# Computed Mutations in a Minibinder Against a Bradyrhizobium MarR Family Regulator

Target, a MarR family winged helix-turn-helix transcriptional regulator from Bradyrhizobium (possibly one domain of it): MKITERDIALLLWINSFGFVTVSQVAKWMGGVDFSTAARRVRVLIEAGLLRRVKSQILSATPIILTPKGALVAGDGLPPLKGIRAGEFRHDALLVDVARGLTAKFPGSSFEPVRRIRHASGATETRHLPDGYLHHGGARFIVELELAVKSRRRLAAIMADHTADLGAKEVWYVTDSAMVARAVSRASAGLDHVRIVRLSKDVSNEASKEHV

Starting design, a 68-residue minibinder: DEALEERLSRLLESDDPADYLNSDDVSFEEWQRFMRAAKRSARGRGYAFVVELNPDTGRASLKRLRLR

A model of the two together, with the target as the first chain:
């Protein structure tokens, strides 16, 4: 089996988020159908570079790199060892957030927290954001919030971002109206904080219907 | 000169701002200025403007979210 440059790029992309789903691979490949993406994933699994994480409780099967796959990717980022069910929804949605933001802003790139943490090289004691959006030499903090945090906790996080980072803006992304309200209230006087709500609709229902 | 808030309110009430938010002619910086102005115009009014983003297409729309 010959591993292409596109296969290497796919491995790097998957490992940036830790795991992805086959549906997300299909979108990454340019919106190919599910079976086309599934076939490529299967080829890379048979080559020993990817594996499925089996679970009865997850809404989709996570695909992660093997140790061999991480060596082939070559960026020094260890693969995930496994998936925590409580983190699955957040981490899977972060892949979609990154896609949506880079599609909205051509010329931008998204750096997920796994890359941020790896580059820091230290046991992190401060809050790391879920990612950075990079555009035109500027950096924007991206926080994916799926649960309501206390007013005190939100204020502390926002103060840290305002005081300590070279970031131009902080973007709070959520699929929850309650989270959006909490962040909006906590950031009402902060012009550099933006709230983005994900459309919760149509593509998930269509994917389920065809899977 | 009319207040920035009033100019922004007229734009948001006149046509669907989604055409503006998704226009190729609107730079990243112009988009940012529009969004900051929208946030300022909603201050103290009991709602917030929230961008709704389709993660598959990158298409955006602007919605009012009641803060009660």

## The site and the starting interface

Every structure and outcome below is computed, not measured: the effects on binding are predictions drawn from modelled interfaces, and whether any design really binds is unknown.

The site combines target helices, a strand running from Val193 to Leu198, and the loops around them. The binder meets it with three elements. Its helix 2 places Phe28 among the target's Phe105, His135, Phe140 and Trp171, with Trp31 alongside. Further along that helix, binder residues Arg36, Lys39 and Arg40 face a patch that includes target residues Glu169, Ser187 and Asp191. The binder's strand 1 pairs with the target strand through the backbones of Val51 and Leu53, while the Leu53 side chain reaches Gly100, Leu101, Lys104 and Val196. Pro55 and Asp56 follow in a loop near target Asp96 and Lys27. Strand 2 and the C-terminal end approach target Lys104, Ala180, Arg181 and Arg185.

Each step makes its change on the best design so far, which is at first the starting design.

## Step 1: Phe28Leu

Phe28Leu, on helix 2, leaves predicted affinity about level, so the starting design is kept. Phe28 rests against target residues Phe105, His135, Phe140 and Trp171. Leu28 keeps the first three but loses Trp171, while binder Arg36 gains a hydrogen bond to the backbone of target Lys168. Leucine is smaller and not aromatic, but it is still hydrophobic, which may be enough for this pocket.

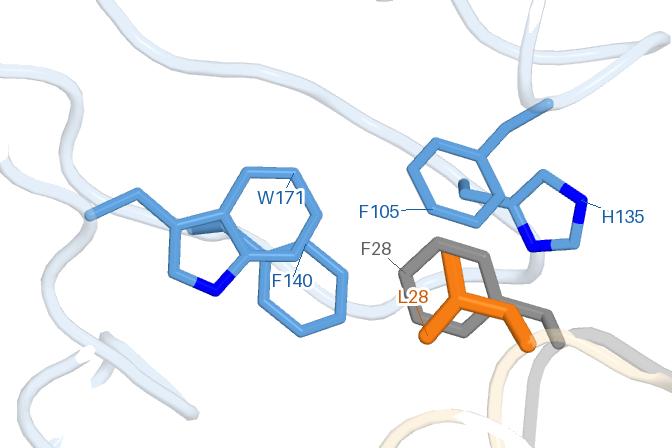
Phe28Leu with target residues Phe105, His135, Phe140 and Trp171; the old side chain is gray, the new one orange and the target's residues blue. Dashes in these pictures mark polar contacts in a single prediction; a bond that most other predictions lack is treated as absent in the text.

## Step 2: Arg66Tyr

Arg66Tyr, on strand 2, makes no clear difference in the prediction, and the starting design remains the best design so far. The backbone of Arg66 hydrogen-bonds to target Arg181; in the Tyr66 model that bond is gone and little contact remains. The arginine side chain has no listed contact of its own, which may be why replacing it costs so little.

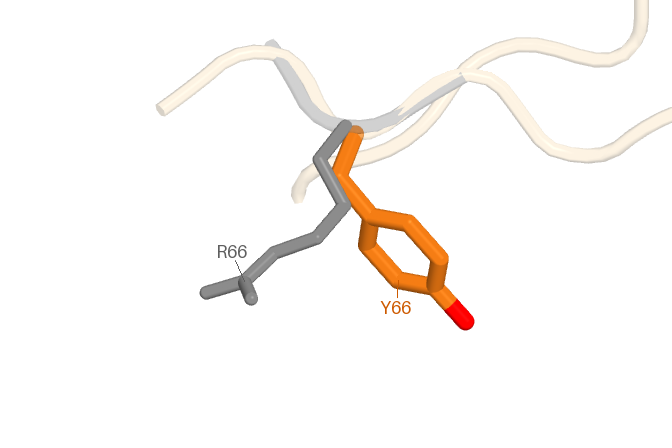
Arg66Tyr, with no target residue close enough to be drawn.

## Step 3: Arg36His

With Arg36His, on helix 2, the modelled interaction is neither clearly stronger nor weaker, and the mutation is not carried forward. Arg36 forms a salt bridge with target Glu169 but also sits near the like-charged Arg194. His36 gives up the salt bridge and leans on target Asp191 instead, and binder Lys39 loses its hydrogen bond to Ser187. The lost attraction may be offset by relief from the nearby positive charge.

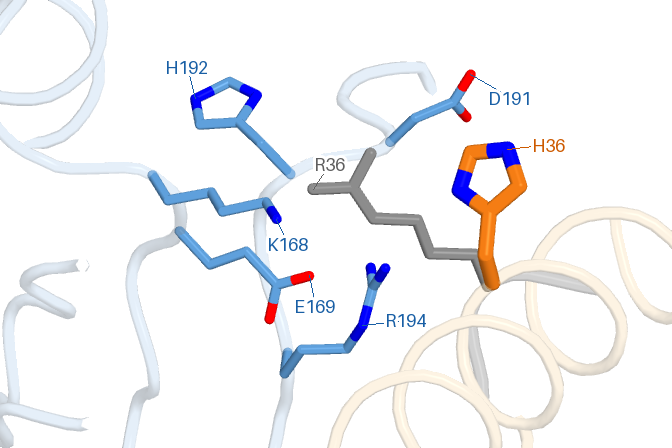
Arg36His with target residues Lys168, Glu169, Asp191, His192 and Arg194.

## Step 4: Pro55Asp

Pro55Asp, in the loop after strand 1, is predicted to destabilize the complex by a large margin, so the starting design stands. Pro55 lies against target Asp96 and shares a backbone-to-backbone hydrogen bond with Gly100. Asp55 still touches Asp96, but the bond to Gly100 is missing. Two negative charges now sit close together, and their repulsion probably contributes to the loss.

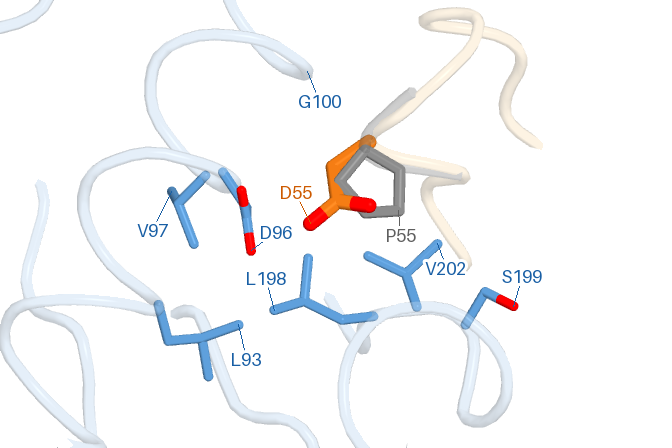
Pro55Asp with target residues Leu93, Asp96, Val97, Gly100, Leu198, Ser199 and Val202.

## Step 5: Glu52Tyr

Predicted affinity hardly moves with Glu52Tyr, on strand 1, and the best design so far is unchanged. Glu52 has only slight contact with target Arg197. Tyr52 adds a hydrogen bond to Arg197 and rests against both Arg197 and Ser199. The contacts look richer, and they do not explain why the prediction fails to improve.

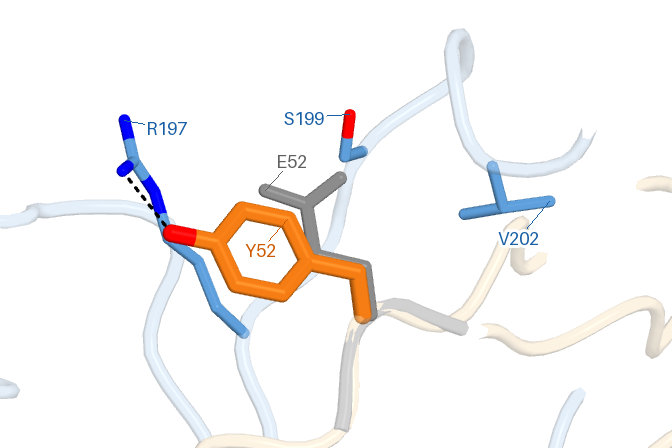
Glu52Tyr with target residues Arg197, Ser199 and Val202.

## Step 6: Arg40His

Arg40His, on helix 2, comes out plainly behind in the prediction and is dropped. Arg40 makes a salt bridge with target Asp191, whereas His40 has no lasting contact with the target. Nearby, binder Arg43 loses its hydrogen bond to the backbone of Ala188, and Gln32 moves off Phe140. A hydrogen bond to target Lys104 passes from the backbone of Leu21 to that of Ser23, and Val51 gains contact with Val196. Histidine is shorter than arginine and often uncharged, so the lost charge pairing is a likely cause.

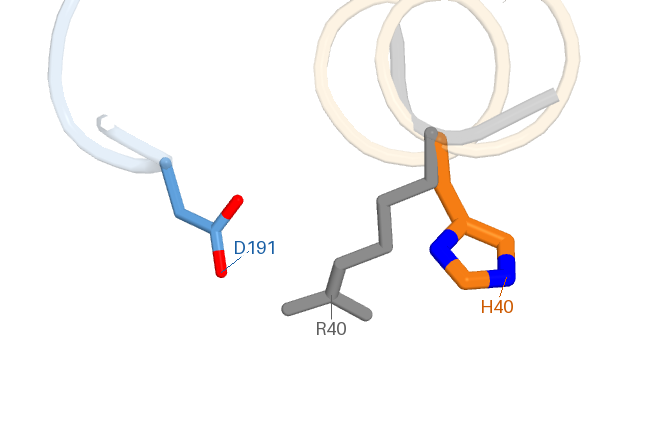
Arg40His with target residue Asp191.

## Step 7: Glu52Ile

Glu52Ile, on strand 1, ranks about even with the starting design, which is retained. Where Glu52 just grazes target Arg197, Ile52 lies against Arg197 and Ser199, and neighbouring Val51 picks up contact with Val196. Burying a hydrophobic side chain against a charged and a polar residue may bring little benefit.

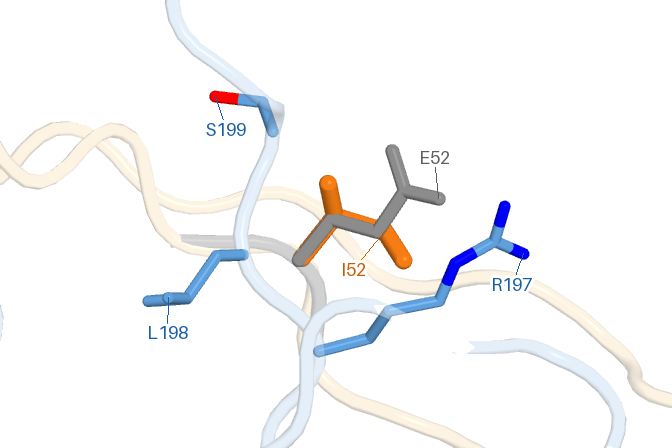
Glu52Ile with target residues Arg197, Leu198 and Ser199.

## Step 8: Glu52Lys

Reversing the charge with Glu52Lys also leaves the modelled interaction about as strong as before, and the starting design is kept. Lys52 rests on target Ser199 but comes near the like-charged Arg197. Elsewhere, binder Asp56 gains a salt bridge with target Lys200. That new attraction may balance the repulsion at Arg197.

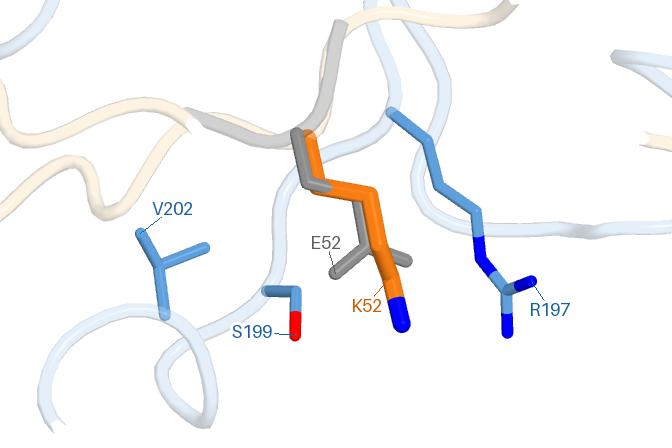
Glu52Lys with target residues Arg197, Ser199 and Val202.

## Step 9: Leu53Pro

Leu53Pro, on strand 1, is predicted to destabilize the complex severely, and the starting design stays in place. Leu53 reaches target Gly100, Leu101, Lys104 and Val196, while its backbone pairs with Arg197 and Ser199. For Pro53 the model offers no reliable placement, so its contacts cannot be read. Proline has no backbone N–H to donate and is rigid, so it probably disrupts the strand pairing.

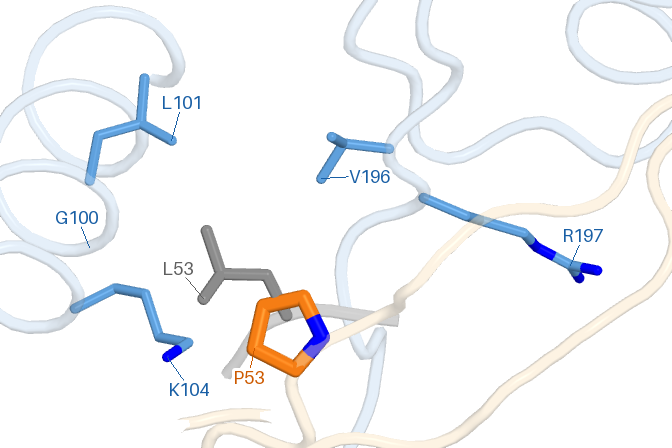
Leu53Pro laid onto the earlier design's pose, with target residues Gly100, Leu101, Lys104, Val196 and Arg197.

## Step 10: Phe28Leu with Leu67Ile

Phe28Leu and Leu67Ile together give no clear change in predicted affinity, and neither is carried forward. As in step 1, Leu28 keeps target Phe105, His135 and Phe140 but not Trp171. At the C-terminal end, Ile67 retains the contact with Arg181 and the backbone hydrogen bond to Arg185, and it also touches the Arg185 side. Binder Arg66 loses its backbone bond to Arg181. Both replacements remain hydrophobic, which fits the small net effect.

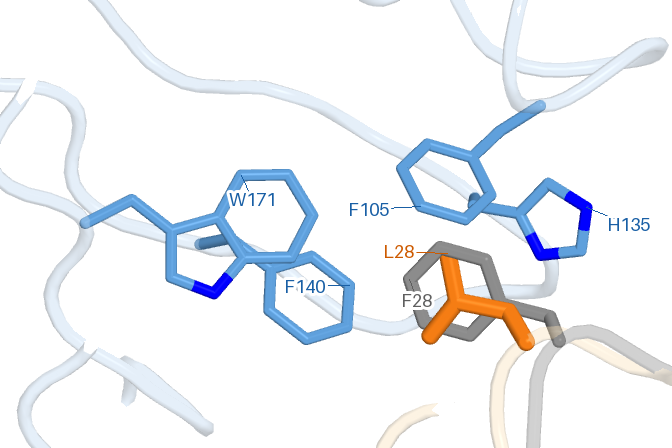
Phe28Leu from the double mutation, with target residues Phe105, His135, Phe140 and Trp171.

## Step 11: Arg36Tyr

Arg36Tyr, on helix 2, comes out level in the prediction, leaving the starting design as the best so far. The salt bridge between Arg36 and target Glu169 disappears. Tyr36 instead touches and hydrogen-bonds to Asp191, while Lys39 loses its bond to Ser187. One polar interaction may be standing in for another.

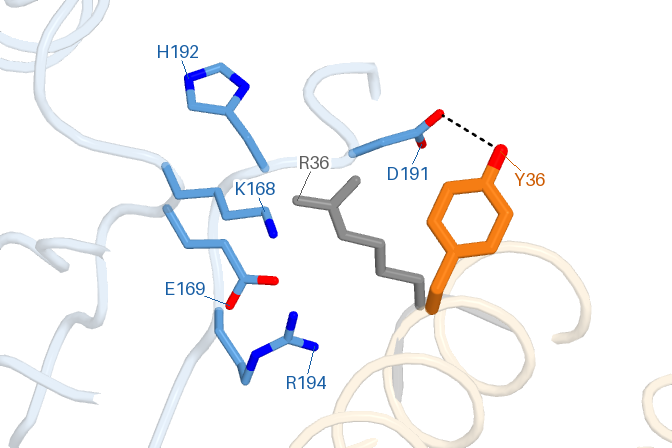
Arg36Tyr with target residues Lys168, Glu169, Asp191, His192 and Arg194.

## Step 12: Phe28Asp with Gly58Gln

Phe28Asp on helix 2 and Gly58Gln on strand 2 together cause a large predicted loss of affinity, and the starting design is kept. Phe28 sits among target Phe105, His135, Phe140 and Trp171; Gly58 only skims Gly100, Ala103 and Lys104. Neither new residue is placed reliably in the model. A charged aspartate suits a largely aromatic pocket poorly, but the pair was not separated, so the loss cannot be assigned to either mutation.

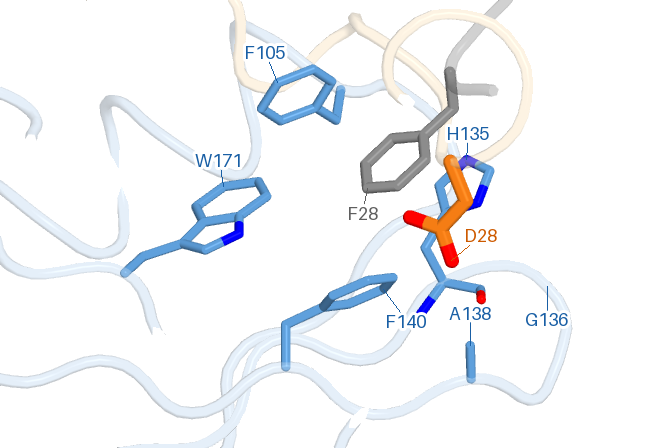
Phe28Asp laid onto the earlier design's pose, with target residues Phe105, His135, Gly136, Ala138, Phe140 and Trp171.

## Step 13: Leu53Ile

Leu53Ile, on strand 1, brings no clear shift in predicted affinity and is not adopted. Ile53 loses contact with target Leu101 but keeps Gly100, Lys104 and Val196, together with both backbone bonds to Arg197 and Ser199. Val51 also gains contact with Val196. Isoleucine matches leucine in size and hydrophobicity, which probably explains the tolerance.

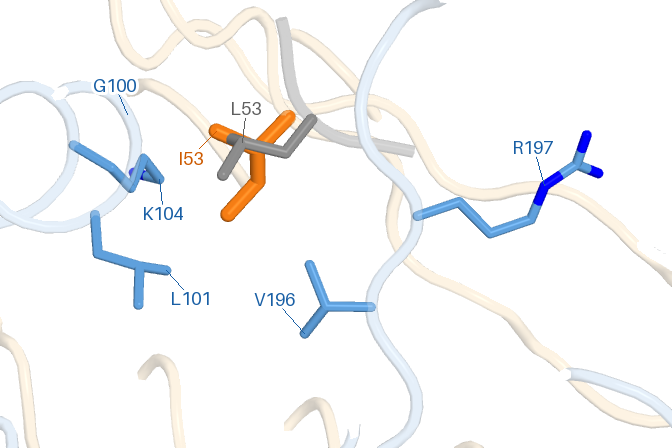
Leu53Ile with target residues Gly100, Leu101, Lys104, Val196 and Arg197.

## Step 14: Ser23Thr

Ser23Thr, in the loop before helix 2, is predicted to stabilize the complex, a plain gain that makes it the new best design so far. Ser23 has no lasting contact with the target. Thr23 hydrogen-bonds to target Lys104 through both its backbone and its side chain, while the backbone of Leu21 gives up its own bond to Lys104. Val51 also touches Val196. Serine already carries a hydroxyl, so threonine's extra methyl may help by steadying the loop.

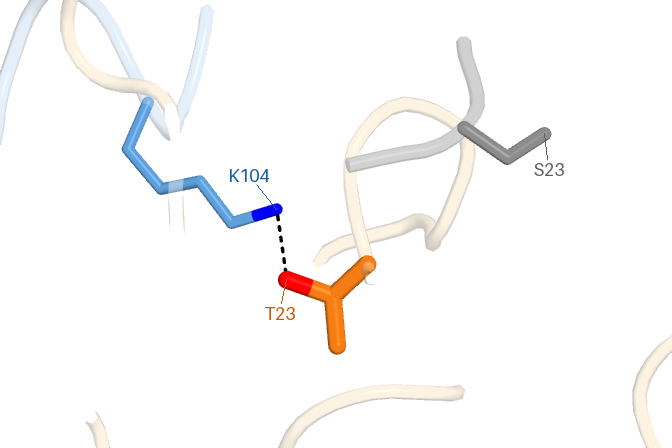
Ser23Thr, with the old binder laid onto the new pose and target residue Lys104.

## Step 15: Phe28Leu with Ala60Ser

Phe28Leu and Ala60Ser, added to the Ser23Thr design, come out plainly ahead in the prediction and are both carried forward. Leu28 here keeps all four of Phe28's target contacts, Trp171 included. On strand 2, Ala60 merely rests against target Lys104, while Ser60 also hydrogen-bonds to it. Trp31 gains Val196 and Leu53 touches Lys104, but Thr23 loses its side-chain bond to Lys104 and Val51 leaves Val196. Serine's hydroxyl may account for part of the gain, since Phe28Leu alone was neutral in step 1; Ala60Ser was never tried by itself, so the credit stays shared.

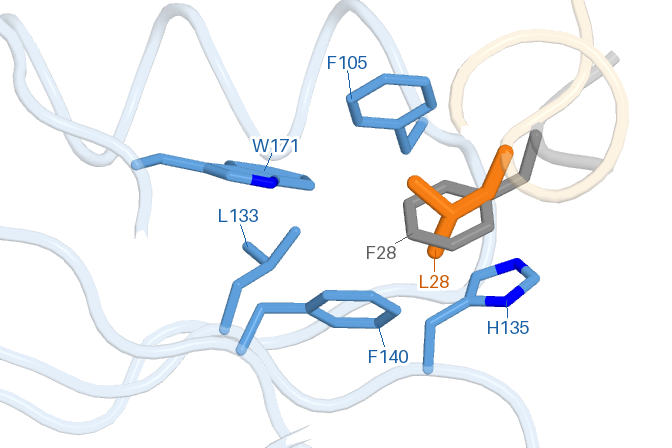
Phe28Leu from the double mutation, with target residues Phe105, Leu133, His135, Phe140 and Trp171.

## Step 16: Gln32Val with Arg36Ala

Gln32Val and Arg36Ala, both on helix 2, leave predicted affinity roughly where it was, so the step 15 design is kept. Gln32 lies against target Phe140 and Glu169; Val32 holds Phe140 and shifts to Lys168. In this background Arg36 has no salt bridge, only the nearby like charge of Arg194, and Ala36 makes little contact. Removing an arginine without a partner may therefore cost little.

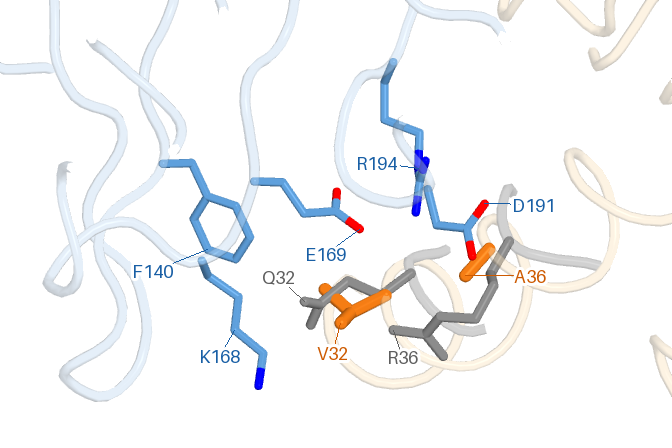
Gln32Val and Arg36Ala with target residues Phe140, Lys168, Glu169, Asp191 and Arg194.

## The final design

The best design overall carries Ser23Thr, Phe28Leu and Ala60Ser, and its predicted affinity is plainly higher than that of the starting design.

Final design: DEALEERLSRLLESDDPADYLNTDDVSLEEWQRFMRAAKRSARGRGYAFVVELNPDTGRSSLKRLRLR

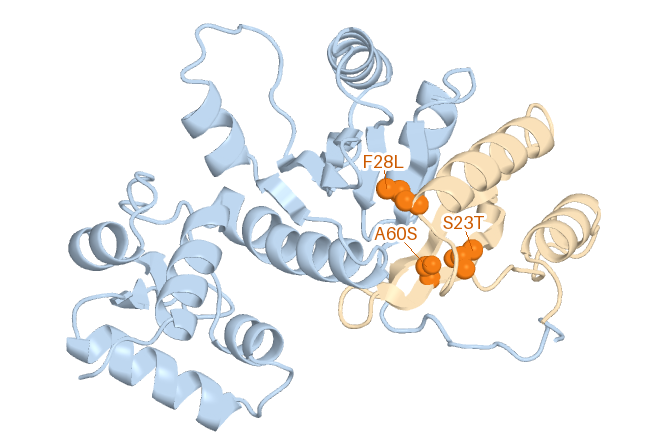
The whole final complex, with the target pale blue, the binder pale orange and the side chains that differ from the start shown as orange spheres.

## What this target wants from a binder

The predictions favor a hydrophobic residue at binder position 28, facing target Phe105, His135, Phe140 and Trp171. Phenylalanine and leucine both serve; aspartate is best avoided, though it was tried only together with Gly58Gln. Trp31 borders the same area but was never varied.

Strand 1 appears to need its backbone pairing with target Arg197 and Ser199. At position 53, leucine or isoleucine fits and proline does not. At position 55, proline is favored over aspartate, which brings a negative charge up to target Asp96.

Position 40 favors arginine, which can pair with target Asp191; histidine loses that partner. Around target Lys104, small hydroxyl-bearing side chains look useful: threonine at 23 is supported on its own, serine at 60 only in company with Phe28Leu.

Other positions are forgiving. Position 52 accepts glutamate, tyrosine, isoleucine or lysine, and position 36 accepts arginine, histidine or tyrosine, and alanine when paired with Gln32Val. Arg66Tyr is neutral too, as is Leu67Ile alongside Phe28Leu. Extra contacts at such positions, the predictions suggest, do not by themselves make a better binder.